Scientist: The surface our nanobody covers is a mostly helical patch, mixing aromatic and charged side chains, on an N-acetylmuramoyl-L-alanine amidase from Thermoactinomycetaceae.

The target is: MERRICIDPGHGGADTGVIAFGLEEKEICLDIACRVREYLSMQGVEGRLTRSEDVALTWLERARRAEEFEAEVMISLHLSGSSDHQDSGFESYIGGCAGLTERSLQSWLHNHIAAFFRPFGIWDRGKKYDSTGAFPLLDEAVCPVIQLQLFFLTHPEEKRWCRHRPFREALAYAIAEGAIALLQQKSVK

The starting binder is: EVQLLESGGGLVQPGGSLRLSCAASGRTSSIIDTAWFRQAPGKERELVSEIALSGITYYADSVKGRFTISRDNSKNTLYLQMNSLKPEDTAVYYCNAITFYNGQFDDYWGQGTLVTVSS

Predicted starting complex, target first:
């Protein structure tokens, strides 16, 4: 029985996402997403990206691609940004209409990734809901969506990890491990 | 502990080819990233190419299209195929491996293998 996870690298094309210190969110997210897909494949889980190139996608296109793939869950990858360059840390979001199932899946994935970040001084900003509807994908996709805000590209210490390719590799492995554990939780249910 | 041993360096004419090998031994299961670096006389060591455990690769602009990095996991060996060699490729080439274990990165280096591109 083949398990399927959709990995959604945020932004793309003319939509760069956060830009800081010569780095672009869209490029970092795509790189990490590609690494996650390879690790999922190594573990016998089929991963599909909403985009594998530098192209822009609407949230509706992302949702449609996850549905066509019949993904059991979508993991959307983003970096955070703030005009206050002291803002820092890791957080995740689920939809404002999310129920107990989505909260459980968020907890499994979030806690695993937060543990990965701890040795690097990237603190846990917490598990959150999109109560304002800022990210329609989170409530409108057919499958559960968990959006990861990995760390702040605008924070001078955290941005250093964006340039560290071995860090991106280790992070991608942690995301893939958490996603596999999340699938096992869905199976038990 | 990871030990790295390079081989395959030598003297070659411009336009020629060489294949470098790097055999890894020890705690190789912790390796998450491997790379080739080079250092020309009087210059700083520079990254040439990198291949992650996931298979994602990187190439310096100066070698793109001419060099190919690969690995053979059954032999724990990293390769660098160098084609269309130029005099500016002359350097000592170093194998590098980065491990990740218990939240810690460590890196290991080979002793280097000399590549001389000379007319």
């Amino acid at each position: 029985m083949e398990r399927r996870i959709c990995i959604d690298p945020g932004h793309g094309g003319a939509d760069t996402g956060v830009i800081a210190f010569g780095l672009e969110e869209k490029e970092i997210c795509l790189d990490i997403a590609c690494r996650v897909r390879e690790y999922l494949s190594m573990q016998g889980v089929e991963g599909r990206l909403t985009r594998s190139e530098d192209v822009a996608l609407t949230w509706l296109e992302r949702a449609r691609r996850a549905e066509e793939f019949e993904a059991e869950v979508m993991i959307s990858l983003h970096l955070s940004g703030s005009s206050d360059h002291q803002d820092s840390g890791f957080e995740s979001y689920i939809g404002g209409c999310a129920g107990l199932t989505e909260r459980s899946l968020q907890s499994w994935l979030h806690n695993h990734i937060a543990a990965f970040f701890r040795p690097f001084g990237i603190w846990d900003r917490g598990k959150k809901y999109d109560s304002t509807g800022a990210f329609p994908l989170l409530d409108e996709a057919v499958c559960p969506v968990i959006q990861l805000q990995l760390f702040f590209l605008t924070h001078p210490e955290e941005k250093r990890w964006c340039r560290h390719r071995p860090f991106r590799e280790a992070l991608a492995y942690a995301i893939a491990e958490g996603a596999i554990a999340l699938l096992q939780q869905k199976s038990v249910k | 502990e990871v030990q790295l041993l390079e081989s395959g360096g030598g003297l070659v004419q411009p336009g020629g080819s060489l294949r470098l090998s790097c055999a890894a031994s020890g705690r190789t299961s912790s390796i998450i990233d491997t790379a080739w670096f080079r250092q020309a006389p009087g210059k700083e060591r520079e990254l040439v190419s990198e291949i992650a455990l996931s298979g994602i690769t990187y190439y310096a602009d100066s070698v793109k299209g001419r060099f190919t990095i690969s690995r053979d996991n059954s032999k724990n060996t990293l390769y660098l195929q160098m084609n269309s060699l130029k005099p500016e490729d002359t350097a000592v080439y170093y194998c590098n491996a980065i491990t990740f274990y218990n939240g810690q990165f460590d890196d290991y280096w080979g002793q280097g293998t000399l590549v001389t591109v000379s007319s």

Colleague: Numbering runs sequentially along each chain, without an antibody scheme. All structures and binding changes here are a model's predictions, with nothing measured. We compare each binder mutant with the parent, the best design so far.

Scientist: What does E50K+Y58F do?

Colleague: It gives a large predicted loss, with no reliable pose. In the parent, both CDR2 residues lie against the target's R165, and E50 forms a salt bridge with it. Lysine would plausibly turn that attraction into repulsion, though Y58F may contribute.

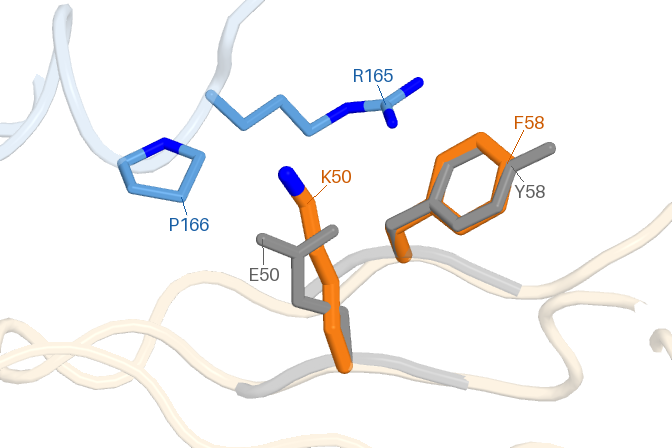
E50K+Y58F overlaid on the parent's pose near target R165 and P166, with old side chains gray, new ones orange and target residues blue. Only one of the repeated predictions is pictured each time, with dashes for its possible hydrogen bonds; the text goes by what most predictions agree on, which may be fewer bonds.

Scientist: And S54I+F100V?

Colleague: That mutant underperforms badly in silico, and its placement is uncertain. Isoleucine lacks the hydroxyl that S54 offers the target's E169. In CDR3, valine probably cannot fill F100's space against target F116, F120 and A170.

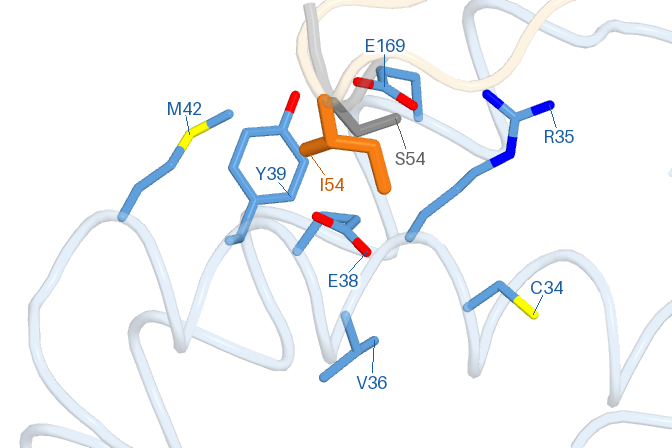
S54I overlaid on the parent's pose near target R35, Y39 and E169.

Scientist: How about A52F+F100W?

Colleague: It is predicted to destabilize the complex severely, leaving no trustworthy pose. A52 sits against the target's E169, and F100 against its aromatic patch. Both side chains grow, so crowding at either is plausible.

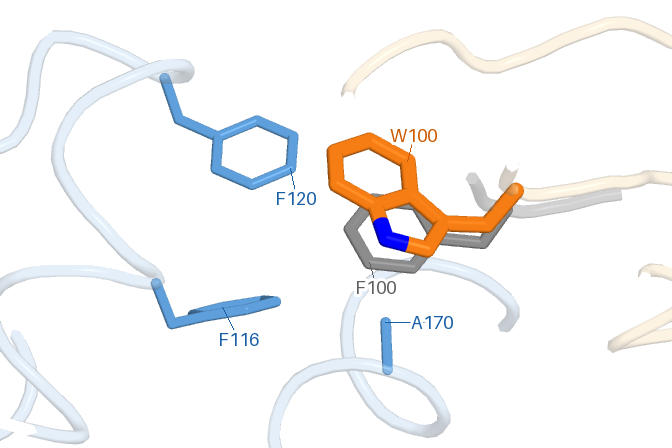
F100W overlaid on the parent's pose beside target F116, F120 and A170.

Scientist: What happens with Y58T+F105L?

Colleague: A large predicted loss, without a dependable pose. Y58 covers the target's R165, while F105 in CDR3 nestles among target F120, H164, P166, F167 and A170. The smaller replacements may leave gaps where those rings lie.

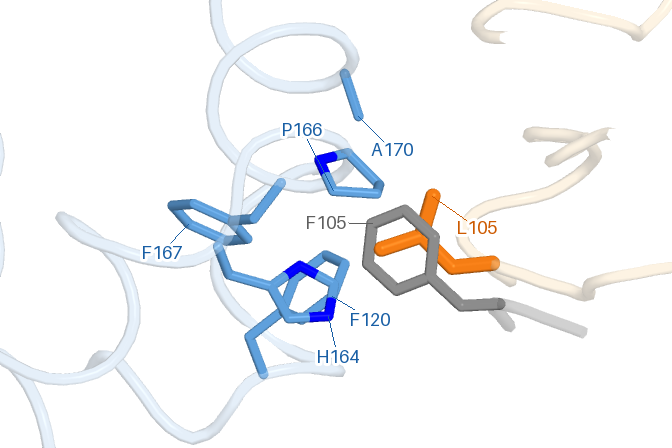
F105L with target F120, H164, P166, F167 and A170.

Scientist: And I56Q+G103D?

Colleague: It underperforms by a wide margin in silico. In the parent, I56 leans on the target's R35, and G103 grazes target P119 and F120. Neither polar replacement holds a steady contact, the binder shifts, and its E50 stops packing against target R165. Aspartate seems poorly suited to such nonpolar neighbours.

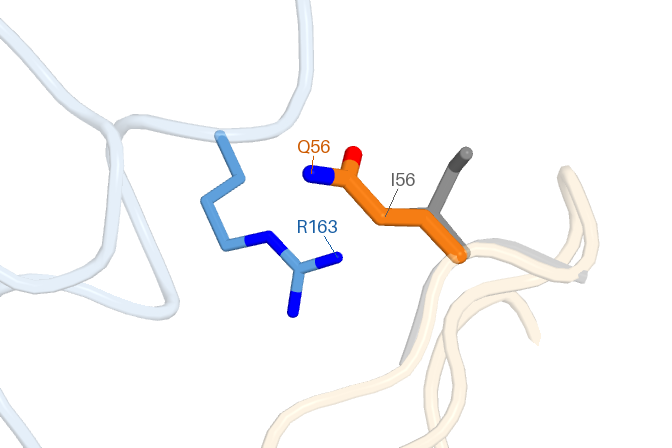
I56Q near target R163, with the parent overlaid on the new pose.

Scientist: What about A52S+G103F?

Colleague: This mutant outperforms the parent in silico and replaces it. S52 keeps alanine's contact with the target's E169 and adds hydrogen bonds to E169 and R35. F103 lays a ring against target F116, P119 and F120, a surface glycine hardly reaches. Either substitution could supply the gain.

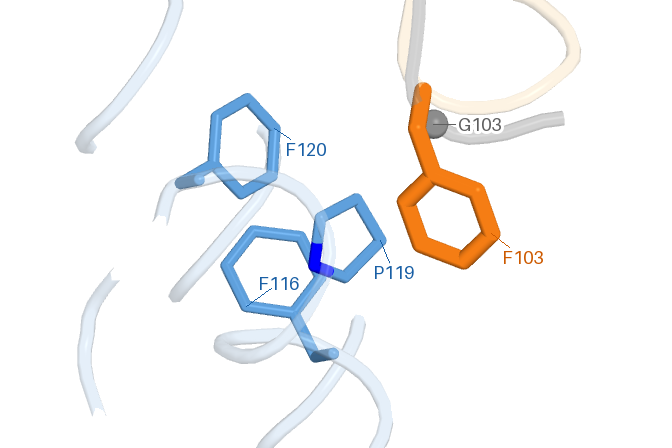
G103F with target F116, P119 and F120.

Scientist: From there, T34M+I98V+F103G?

Colleague: The predicted loss is large, and the pose unresolved. F103G removes the new ring, I98V shortens a contact with the target's P166, and binder T34 has no consistent partner. The starting design docks with G103, so the lost ring may not explain everything.

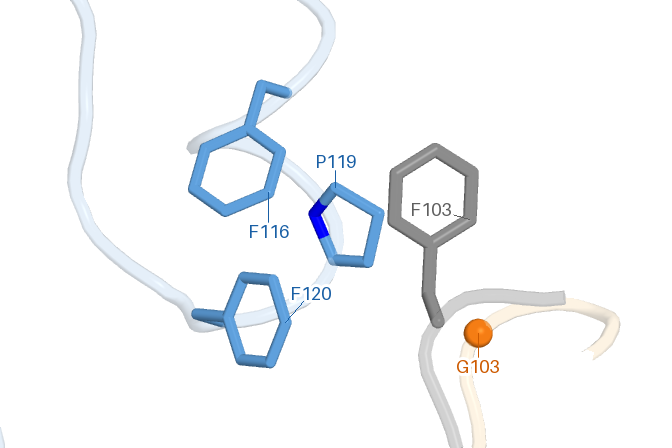
F103G overlaid on the parent's pose beside target F116, P119 and F120.

Scientist: How does S52K+F100Y fare?

Colleague: It underperforms sharply in silico, with no credible docking. Lysine could pair with the target's E169 but may be too long for serine's space. Tyrosine adds a hydroxyl where F100 meets nonpolar target residues.

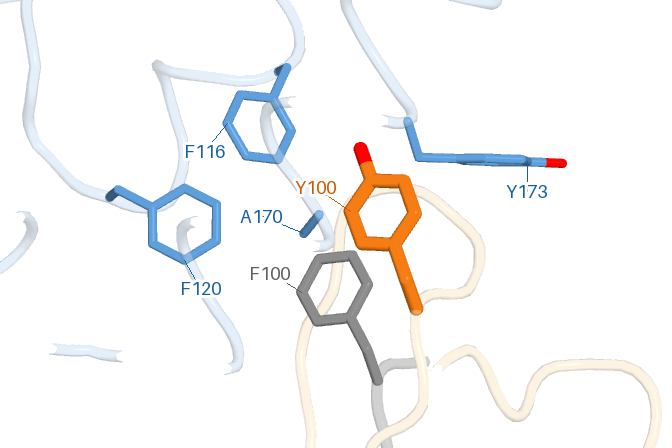
F100Y with target F116, F120, A170 and Y173.

Scientist: And I32L+S54A+F103W?

Colleague: These are predicted to destabilize the complex greatly, and no pose is convincing. I32 in CDR1 touches the target's P166, and leucine changes its branching. Alanine removes the S54 hydroxyl that bonds to target E169, while tryptophan enlarges the ring at 103. Their effects cannot be separated.

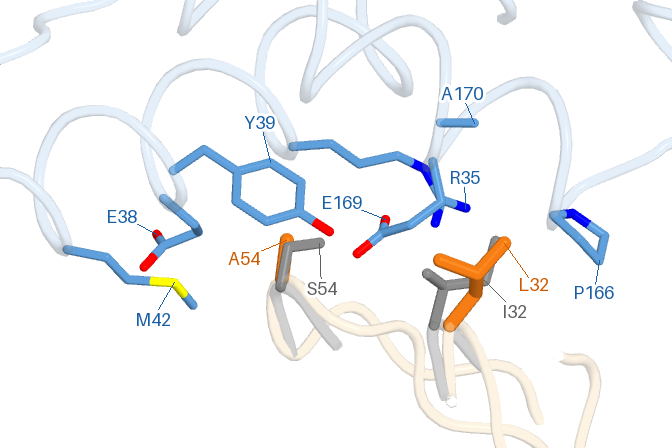
S54A and I32L overlaid on the parent's pose near target Y39, P166 and E169.

Scientist: What about S52Y+S54Y?

Colleague: A heavy predicted loss, with the binder's position in doubt. Both serines hydrogen-bond to the target's E169. Tyrosine retains a hydroxyl but carries it on a bulky ring, probably too far out for the same bonds.

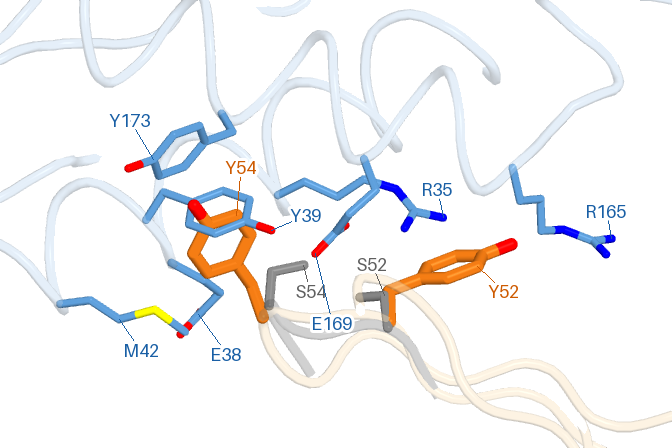
S54Y and S52Y overlaid on the parent's pose near target R35, Y39 and E169.

Scientist: And L53I+I98Y+F105L?

Colleague: In silico it falls far below the parent and yields no reliable pose. L53 bonds to the target's E169 through its backbone, which branching might disturb. Tyrosine may crowd target P166, where I98 rests, and leucine again removes the well-surrounded F105 ring.

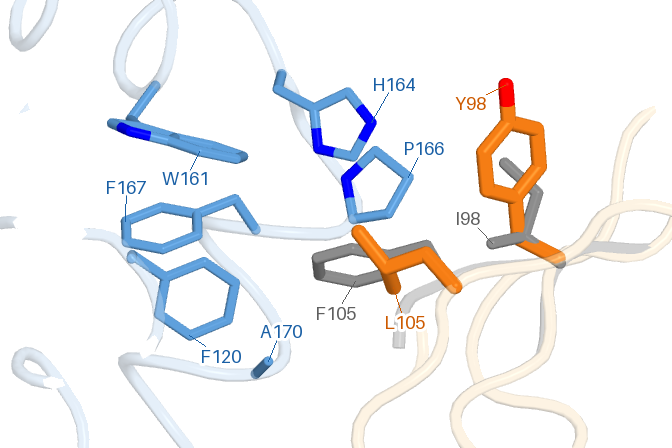
F105L and I98Y overlaid on the parent's pose near target F120, P166 and F167.

Scientist: What does D33S+F100M+F103V give?

Colleague: A large predicted loss, again without secure placement. Serine shortens the binder's D33, which lies against target P166. Both rings facing target F116 and F120 also go, suggesting that nonpolar character alone may not suffice there.

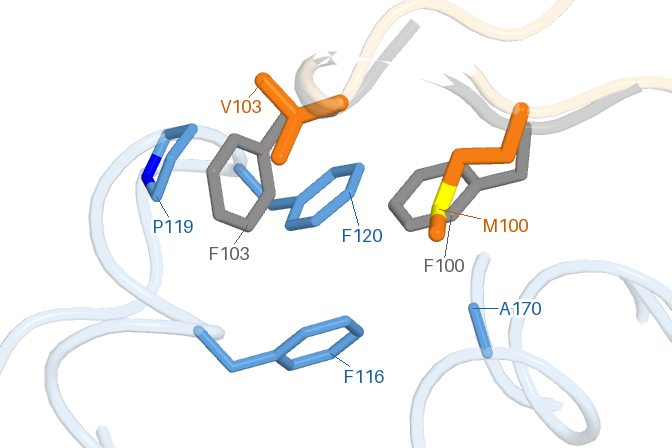
F103V and F100M overlaid on the parent's pose beside target F116, P119, F120 and A170.

Scientist: How about I32R+F100V?

Colleague: It is predicted to destabilize the complex strongly, and the pose is unclear. Arginine brings charge to I32's nonpolar contact with target P166, while valine again shrinks F100. Either could be responsible.

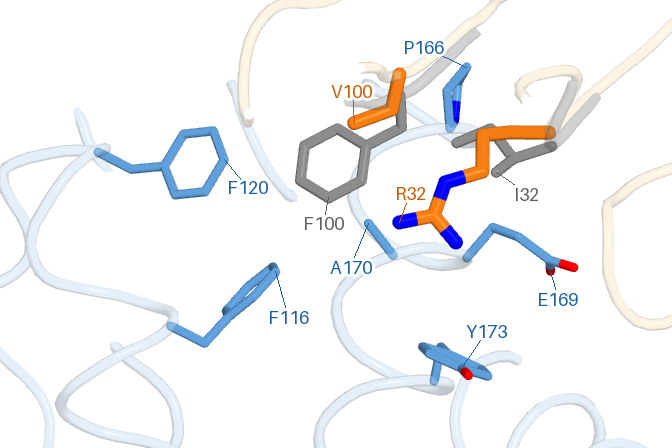
I32R and F100V overlaid on the parent's pose near target F116, F120, P166 and E169.

Scientist: And D33N+I98V+D107Y?

Colleague: That brings a predicted gain and becomes the parent. Y107 in CDR3 hydrogen-bonds to the target's H164, where aspartate has no steady partner. V98 still meets target P166, while N33 only brushes it. The new bond may help, as may shedding negative charge. Evidently I98V is tolerable here, despite appearing in an earlier loss.

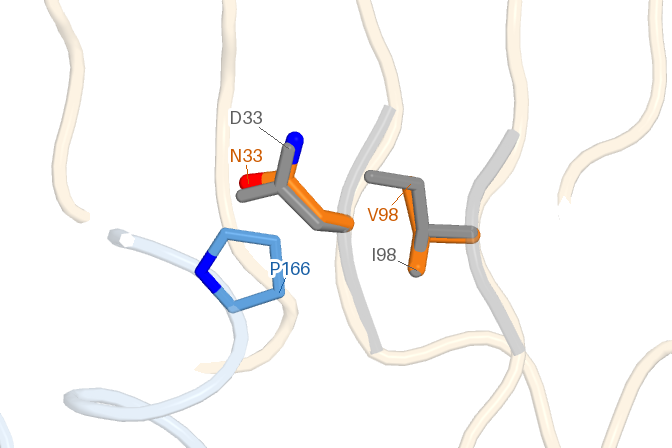
I98V and D33N beside target P166.

Scientist: What happens with I56D+F103W+Y107Q?

Colleague: The mutant underperforms greatly in silico, with no dependable pose. Aspartate replaces I56's nonpolar contact with target C34 and R35, tryptophan may overfill F103's site, and glutamine may miss the bond to target H164.

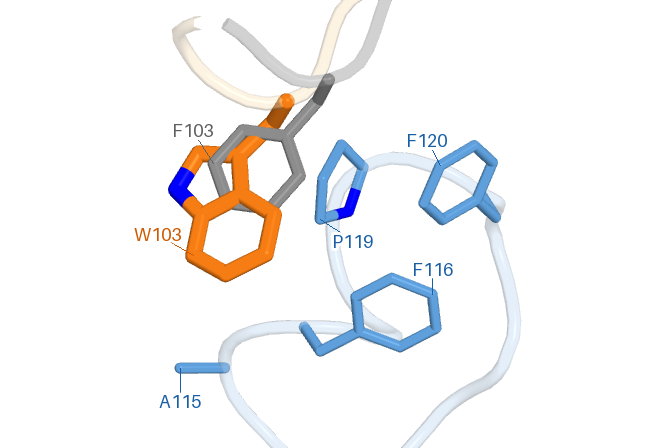
F103W with target A115, F116, P119 and F120.

Scientist: And Y58N+Y107F?

Colleague: The predicted loss is large. N58 still touches the target's R165 but lacks the hydrogen bonds that Y58 makes to target D31 and R35 in this parent. F107 loses the bond to target H164 and scarcely reaches it. One or both tyrosine hydroxyls probably matter.

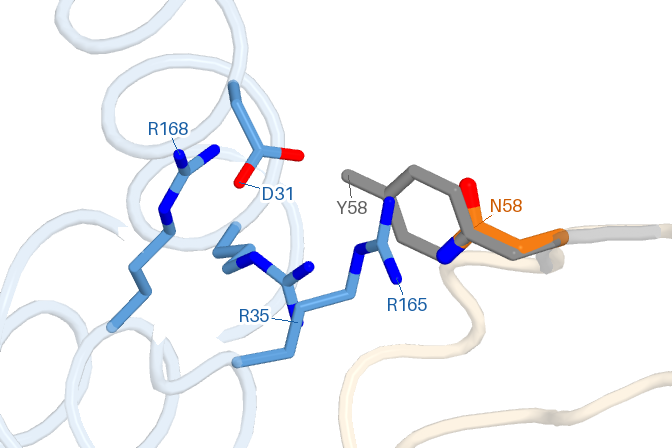
Y58N with target D31, R35, R165 and R168.

Scientist: What about N33M+L53R?

Colleague: They are predicted to stabilize the complex, and both carry forward. Methionine's flexible chain lies against target R165 and P166, improving on asparagine's glancing contact. R53 preserves leucine's packing against target Y39 and its backbone bond to E169, and adds a hydrogen bond to Y39. Both may contribute.

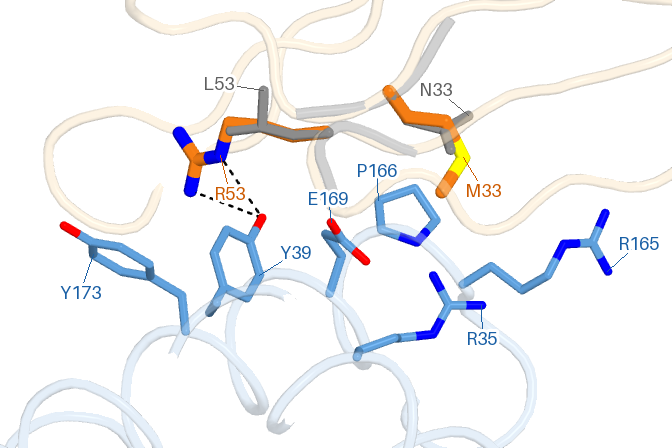
L53R and N33M near target Y39, R165, P166 and E169.

Scientist: And S52D+F100Y?

Colleague: It underperforms substantially in silico. D52 gains a salt bridge with the target's R35 but puts negative charge beside target E169, where serine offers a hydrogen bond. Y100 keeps target F120 and A170 but loses F116. Elsewhere, binder M33 leaves target R165, binder R53 loses its backbone bond to target E169, and binder F103 leaves target F116. Repulsion or the added hydroxyl may unsettle the wider interface.

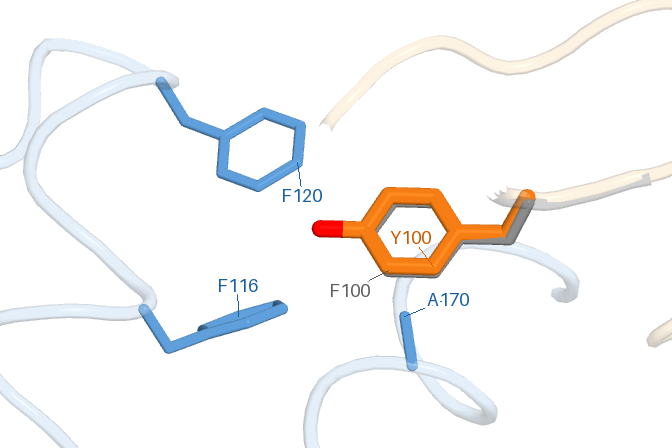
F100Y with target F116, F120 and A170.

Scientist: Which design comes out best overall?

Colleague: The one carrying D33M+A52S+L53R+I98V+G103F+D107Y. It far outperforms the start in silico, with a confidently predicted interface.

Its sequence is: EVQLLESGGGLVQPGGSLRLSCAASGRTSSIIMTAWFRQAPGKERELVSEISRSGITYYADSVKGRFTISRDNSKNTLYLQMNSLKPEDTAVYYCNAVTFYNFQFDYYWGQGTLVTVSS

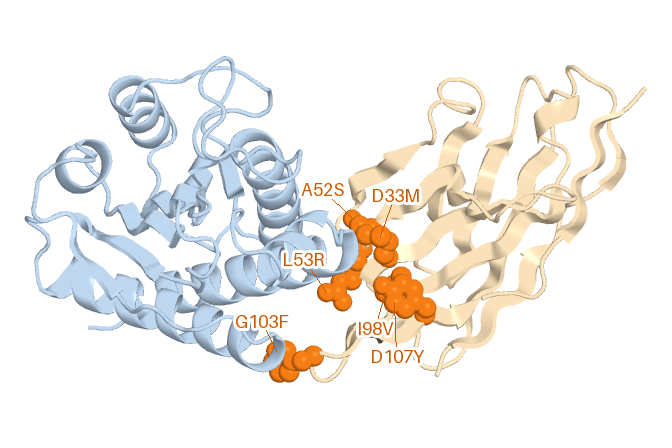
The final complex, with the target pale blue, the binder pale orange and side chains differing from the start as orange spheres.

Scientist: So what does this target want from a binder?

Colleague: The predictions favor phenylalanines at binder positions 100, 103 and 105, covering the target's nonpolar patch around F116, F120 and F167. In CDR2, they favor small hydroxyl side chains at 52 and 54 for target E169, glutamate at 50 for target R165, and arginine at 53 for target Y39. Nonpolar binder residues I32, M33, I56 and V98 fill out the interface. Binder Y107 bonds to target H164, and Y58 seems worth keeping, although its contacts vary between designs.

They disfavor bulk at binder positions 52 and 54, negative charge at 52, positive charge at 50, polar replacements at 56, and exchanging those phenylalanines, even for other aromatics. Because substitutions always come in combination, each individual preference remains an inference.